How does a protein grip a surface where nonpolar strands and a helix lie beside loops rich in acidic residues? It has to cover the greasy patches while offering partners to the polar groups it takes away from water. That was the problem a KTSC domain-containing protein from Sphingobacterium posed for a nanobody.

The target was: MKTLTFYDIAYEVDERYNDYAVFKLPSSNVDFCGHLPDEDKDTQNFFVQFKNGGTYLYRDIPNETVIEASKAESIGKFIRAEISGKYPSVKLEHKILTEVSVQNGN

The starting nanobody was: EVQLVESGGGLVQPGGSLTLSCAASGFTFSDYPMAWYRQAPGKKRELVAYISFSGTPLYMKSVKGRFTISRDNAKNSVYLQMNSLRAEDTAVYYCAAHGQNQPGWYWGQGTLVTVSS

Computed backbone of the complex, before any changes:
């Protein structure tokens, strides 16, 4: 089981996504993004986990688009403008990152 | 702060080999994936190889079978063994890391690899 920490909060990563590079930008509606190279296509798979929405997996994302997403001033606007509707996607039935319960100050 | 220091670049003849190294500091190296990117003059920076936190490597098609990415978590280092080098491999090679608690790509200074007769 892989655990990542963002802003001092621990999150468990769904094991199917352990190899993804995960990032979190300040956002009112996006919780996490992650990406993993797809060797067959020289592109990346890219997921978005929304705070109060679903989690989506996109395919065929150009490498430069992933780099720009990680630097976006507004990740929500970036996804709508540059990713949503432009690339194959599927809505997942599960979250990829889940906050680990905090007990006894750990 | 995150620091990535690449080394090992140089001039090599076609068919030759080089090993690039990247020493990392300022984050929990073993928790995060690492990558090598390259940028040739007039071209976009492109992924070359990626290695997950557990050591699973992935490669761009043009280098698969010729390049090997590896990591040594005890030394906080990532490596790129480049074999059977070609002129089109000429580029500045960058070590890249995702950040720790603050996401984003961190880049080293780059190391120049020139493949020329």
């Amino acid at each position: 089981m892989k655990t990542l920490t963002f802003y001092d909060i621990a999150y468990e990563v769904d094991e199917r996504y352990n190899d993804y590079a995960v990032f979190k930008l300040p956002s009112s509606n996006v919780d996490f993004c992650g990406h993993l190279p797809d060797e067959d296509k020289d592109t990346q798979n890219f997921f978005v986990q929304f705070k109060n929405g679903g989690t989506y997996l996109y395919r065929d994302i150009p490498n430069e688009t992933v780099i720009e997403a990680s630097k976006a001033e507004s990740i929500g606007k970036f996804i709508r403008a540059e990713i949503s509707g432009k690339y194959p996607s599927v809505k997942l039935e599960h979250k990829i990152l889940t906050e680990v319960s905090v007990q006894n100050g750990n | 702060e995150v620091q990535l220091v690449e080394s090992g670049g140089g001039l090599v003849q076609p068919g030759g080999s080089l090993t690039l190294s990247c020493a990392a500091s300022g984050f929990t190296f073993s928790d995060y994936p690492m990558a090598w990117y390259r940028q040739a003059p007039g071209k976009k920076r492109e992924l070359v190889a990626y290695i997950s936190f557990s050591g699973t490597p992935l490669y761009m098609k043009s280098v698969k079978g010729r390049f090997t990415i590896s990591r040594d978590n005890a030394k906080n280092s990532v490596y790129l063994q480049m074999n059977s080098l070609r002129a089109e491999d000429t580029a500045v090679y960058y070590c890249a890391a995702h950040g720790q608690n603050q996401p984003g790509w961190y880049w080293g200074q780059g190391t120049l690899v020139t493949v020329s007769s």

All structures and outcomes here were computed, and none was measured. Numbering runs sequentially along each chain, without an antibody scheme. Each step made substitutions in the template, the best binder so far, and the residues named as contact partners always belong to the target.

## Step 1: Positions 58 and 102

We began with L to K at position 58, in CDR2, and Q to R at position 102, in CDR3. L58 lay against the target's L36, P37 and E39, while Q102 grazed Y7. With both in place, the binder was predicted to bind better, and it became the template. K58 kept only P37, R102 had no stable partner, and the backbone of binder D31 gained a hydrogen bond to K2. Positive charge may have suited this acidic target, but neither substitution was tested alone.

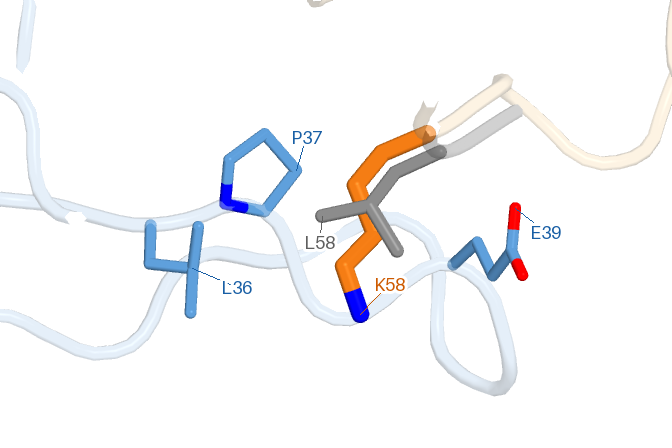
L to K at position 58, with the old side chain gray, the new one orange, and target L36, P37 and E39 blue. In every panel, a dashed line is a polar contact in that particular model; some don't hold up in repeat predictions, and the text doesn't count them.

## Step 2: Positions 59 and 103

Next came Y to Q at position 59 and P to L at position 103. Y59 bonded to the target's E39 through its backbone, and P103 rested on L25. The prediction flagged an affinity loss. Q59 kept the bond, but L103 found no lasting contact, and binder K64 stopped leaning on E39. Either substitution could have been responsible.

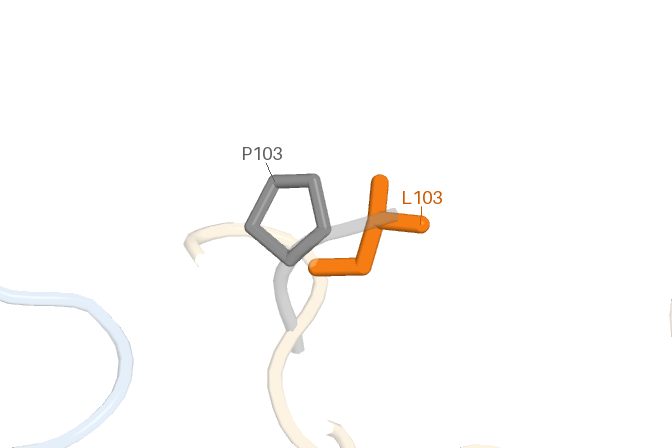
P to L at position 103, with the old binder overlaid on the new pose and no target residue near enough to draw.

## Step 3: Positions 32 and 52

Consider Y to S at position 32, in CDR1, with S to K at position 52, in CDR2. Y32 had no regular partner, whereas S52 hydrogen-bonded to the target's D19. The pair hurt predicted binding badly. K52 formed a salt bridge with D19, but binder Y59 and K61 lost their backbone bonds to E39 and D42. Perhaps the long lysine displaced that edge of the interface, or Y32 had been supporting its own loop.

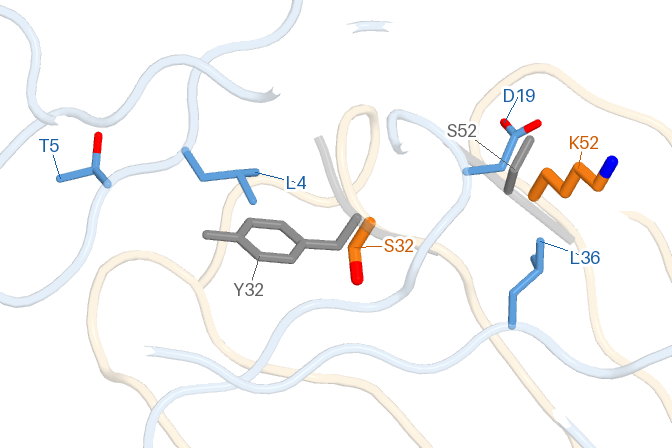
S to K at position 52 and Y to S at position 32, with target L4, T5, D19 and L36.

## Step 4: Position 59

Y to N at position 59 revisited the tyrosine whose backbone held the target's E39. With asparagine there, the binder was expected to bind worse. The bond survived, so the cost may have lain in losing the ring's bulk.

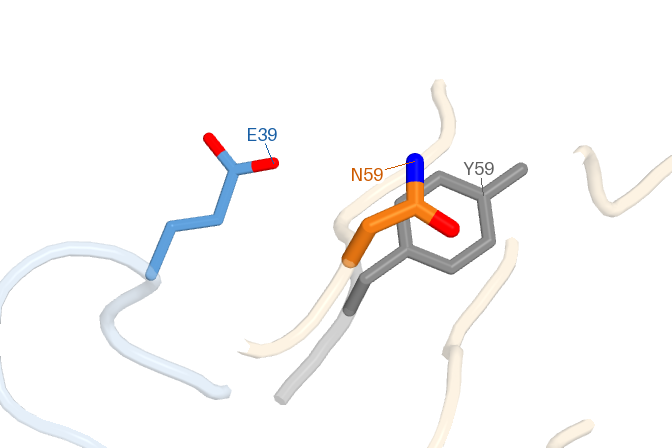
Y to N at position 59, with target E39.

## Step 5: Position 59 again

Y to L at position 59 replaced the same partner of E39. This registered as no real change in predicted affinity. The backbone bond again persisted. Since leucine served where asparagine had not, nonpolar bulk probably mattered more than aromaticity. The template kept tyrosine.

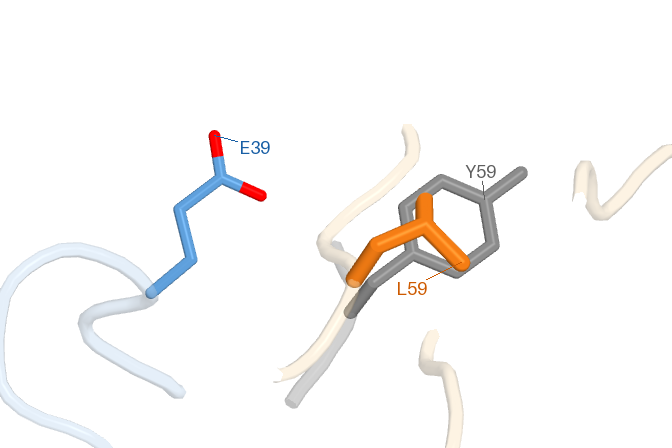
Y to L at position 59, with target E39.

## Step 6: Positions 31 and 33

Let's turn to CDR1, with D to I at position 31 and P to D at position 33. D31's backbone bonded to the target's K2, and P33 sat on A21. Predicted binding fell sharply. No reliable pose emerged, so contacts could not explain it, though a carboxylate facing nonpolar A21 was a plausible liability.

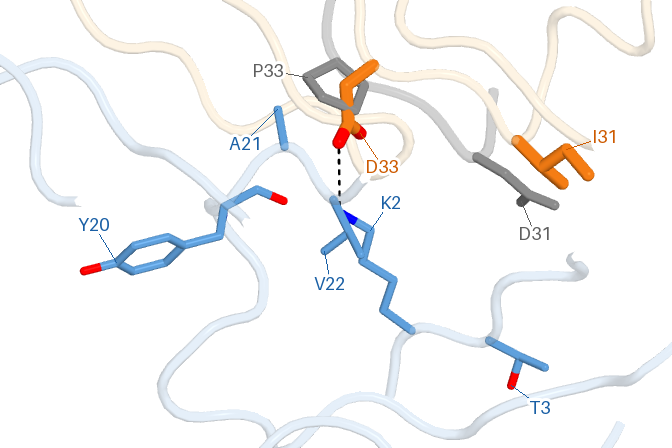
P to D at position 33 and D to I at position 31, with target K2, T3, Y20, A21 and V22.

## Step 7: Position 100

Q to A at position 100 trimmed a CDR3 residue that only brushed the target's T5 and F6. With alanine in place, modelled binding was about the same. A100 made no persistent contact, suggesting that the glutamine side chain had contributed little. The template stood.

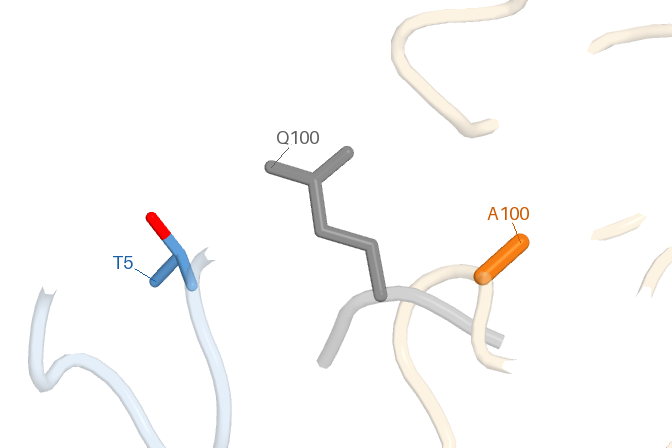
Q to A at position 100, with target T5.

## Step 8: Positions 98 and 99

Then came H to Q at position 98 and G to N at position 99. H98 touched the target's A21 and hydrogen-bonded to H35, while G99 had no fixed partner. The prediction signalled an affinity gain, and both entered the template. Q98 kept the H35 bond and nestled against F23 and S70, N99 skimmed F23, and binder T56 gained a bond to D19. Flexible glutamine may have fitted better between strand and helix, although the credit could not be divided.

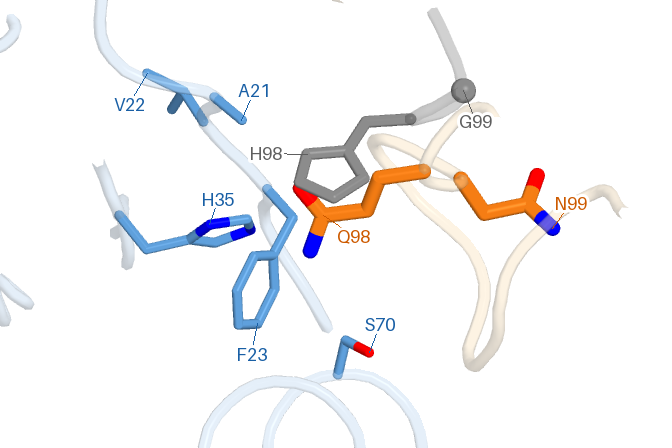
H to Q at position 98 and G to N at position 99, with target A21, V22, F23, H35 and S70.

## Step 9: Positions 101 and 105

Take N to W at position 101 with W to T at position 105. N101 lay against the target's Y7 and made a backbone bond to it, while W105 covered H35 and bonded to S70. Together they weakened predicted binding. Both hydrogen bonds remained, but the packing against Y7 and H35 vanished, suggesting that those bonds alone were insufficient.

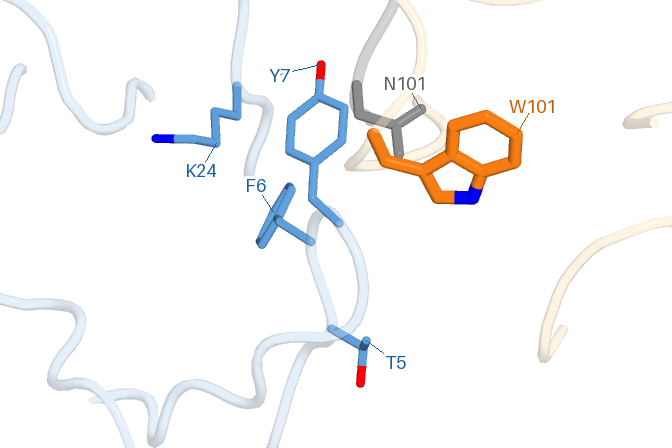
N to W at position 101, with target T5, F6, Y7 and K24.

## Step 10: Positions 31 and 100

D to K at position 31 accompanied Q to W at position 100. D31's backbone held the target's K2, and Q100 by now paired backbone to backbone with K24. With these installed, the binder was predicted to bind worse. Both bonds gave way to glancing contacts. Lysine may have been repelled by K2, or tryptophan may have shifted CDR3.

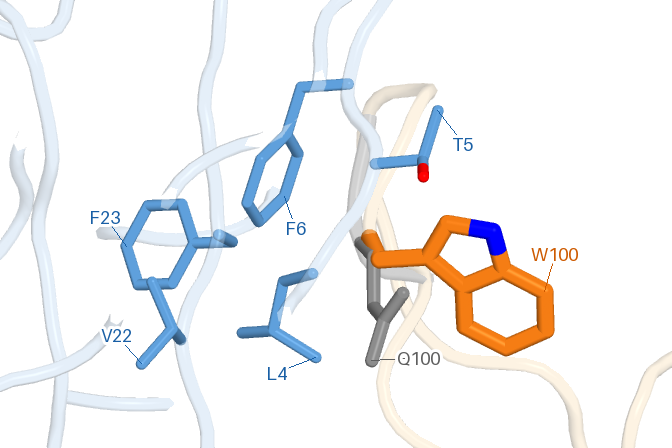
Q to W at position 100, with target L4, T5, F6, V22 and F23.

## Step 11: Positions 33 and 59

P to W at position 33 and Y to N at position 59 altered the partners of the target's A21 and E39. The calculation flagged a large affinity loss. W33 reached A21, H35 and P37, but N59 scarcely met E39, and binder Y50 lost its bond to D19's backbone. Asparagine had already been costly alone, and the bulky indole probably added a wedge.

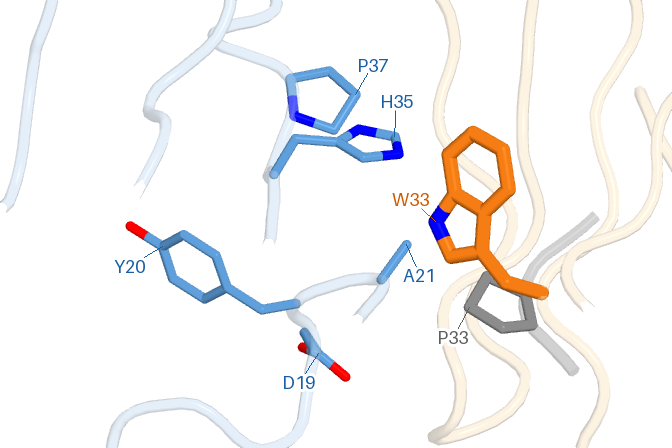
P to W at position 33, with target D19, Y20, A21, H35 and P37.

## Step 12: Positions 103 and 104

Let's look at P to K at position 103 and G to W at position 104. P103 touched the target's L25 and K71, and G104 shared a backbone bond with S70. Predicted binding hardly moved, and the template stayed. W104 spread over a largely nonpolar patch including F23, L25, F46 and I75, but the S70 bond disappeared and K103 held nothing steadily. Gains and losses apparently cancelled.

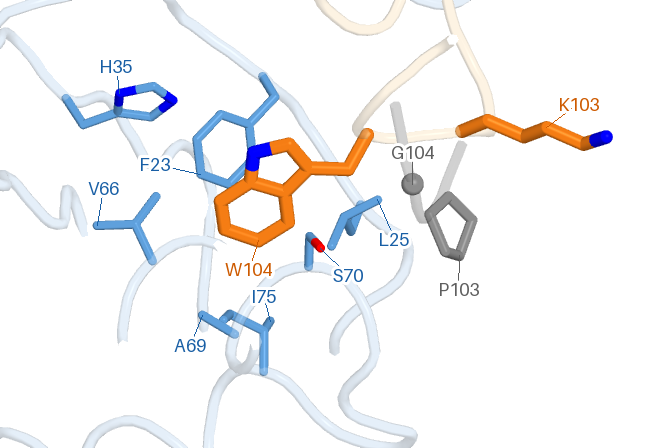
G to W at position 104 and P to K at position 103, with target residues including F23, L25, S70 and I75.

## Step 13: Positions 100 and 104

Q to V at position 100 and G to E at position 104 changed residues bonded to the target's backbone at K24 and S70. With this pair, expected binding was weaker. Both bonds were lost, as was binder N101's hold on Y7. Branched valine or the loss of flexible glycine may have reshaped the loop.

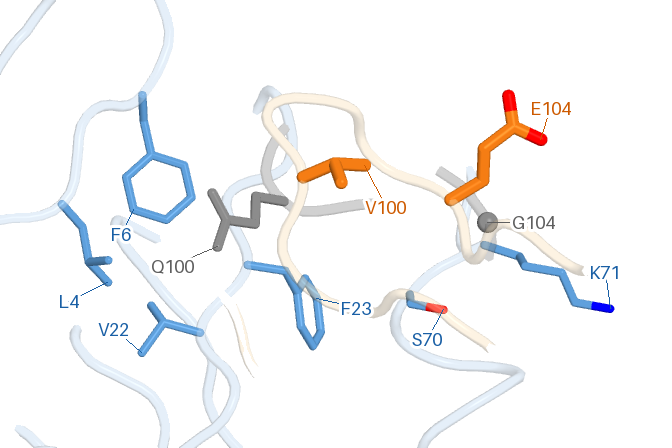
Q to V at position 100 and G to E at position 104, with target L4, F6, V22, F23, S70 and K71.

## Step 14: Position 53

F to T at position 53 removed a CDR2 ring lying against the target's K2 and N18. The prediction pointed to higher affinity, and threonine joined the template. T53 hydrogen-bonded to K2, while binder D31 gave up its own bond there. A small hydroxyl side chain probably suited these polar neighbours better than a phenyl ring.

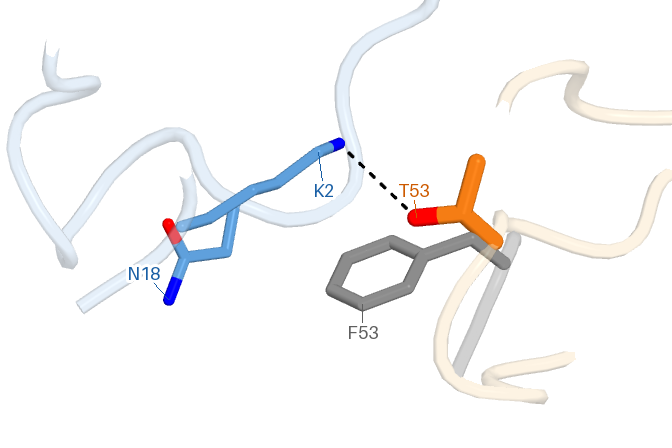
F to T at position 53, with target K2 and N18.

## Step 15: Positions 56 and 57

Now consider T to I at position 56 and P to E at position 57. T56 bonded to the target's D19, and P57 grazed E39. They left predicted binding much the same and were not kept. I56 touched D19 without a hydrogen bond, and E57 still only grazed E39, so that bond seemed dispensable.

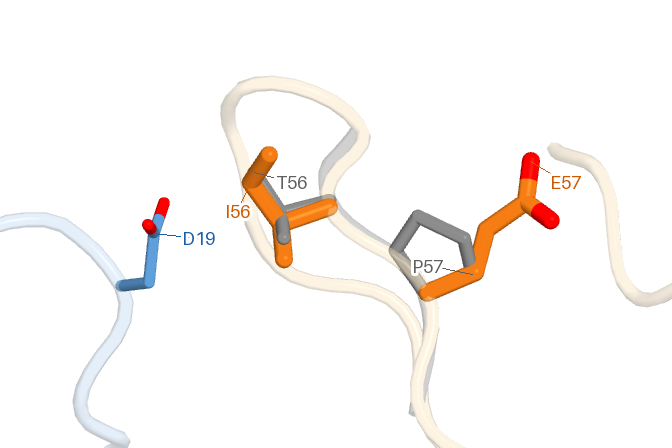
T to I at position 56 and P to E at position 57, with target D19.

## Step 16: Position 54

S to G at position 54 removed a hydroxyl bonded to the target's D19. With glycine there, computed binding was similar, and the template was unchanged. The contact disappeared, but binder S52 and T56 probably still satisfied the carboxylate.

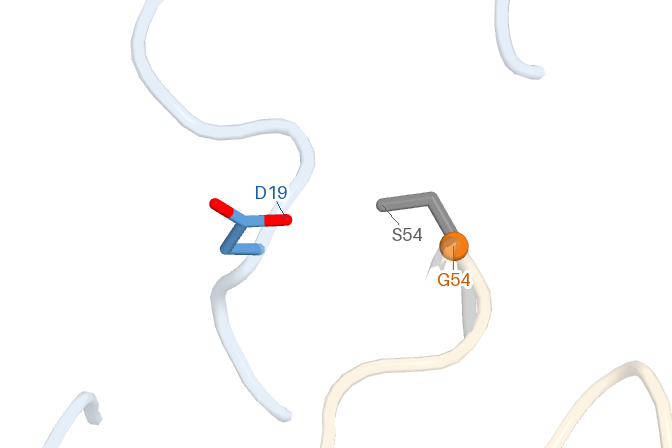
S to G at position 54, with target D19.

## Step 17: Position 102

R to T at position 102 replaced an arginine that lightly touched the target's L25 and S70. The prediction flagged no appreciable affinity change, and arginine stayed. T102 merely brushed L25, suggesting that charge here mattered little.

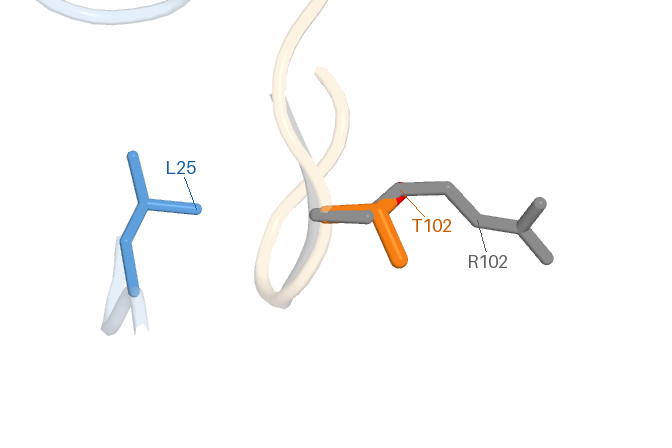
R to T at position 102, with target L25.

## What the predictions favored

The best design came from step 14 and was predicted to bind far better than the start. It carried K58, R102, Q98, N99 and T53.

Its sequence was: EVQLVESGGGLVQPGGSLTLSCAASGFTFSDYPMAWYRQAPGKKRELVAYISTSGTPKYMKSVKGRFTISRDNAKNSVYLQMNSLRAEDTAVYYCAAQNQNRPGWYWGQGTLVTVSS

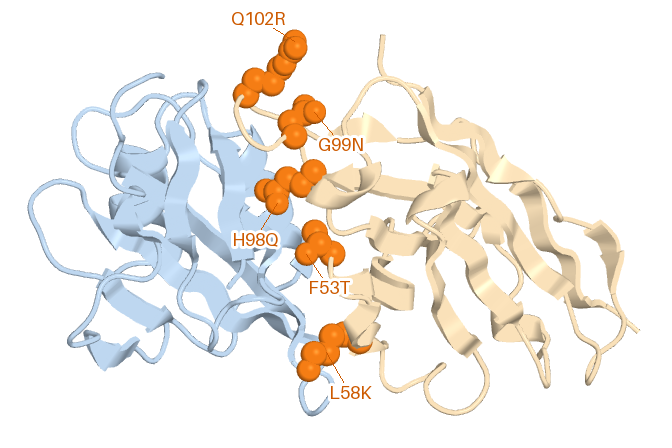
The final complex, with the target pale blue, the binder pale orange, and side chains that differ from the start as orange spheres.

So what did this target want? Over its strands and helix, the predictions favored close packing, with compact P33 on A21, Y50 on L36 and P37, L47 on P37, Y37 and W105 on I67, and polar Q98 bonding to H35. Around its charged residues they favored small hydroxyl side chains, T53 for K2 and S52, S54 and T56 for D19, though position 54 or 56 could spare its bond. Binder lysines 58, 61 and 64 faced the acidic stretch from E39 to D42, and position 59 did best with tyrosine or leucine.

The predictions argued against asparagine at 59 and, on the evidence of paired substitutions, against bulk or negative charge at 33, lysine at 52, and shrinking W105. They also favored preserving CDR3's backbone bonds to Y7, K24 and S70, since even a broad new nonpolar contact only broke even when other interactions were lost along the way.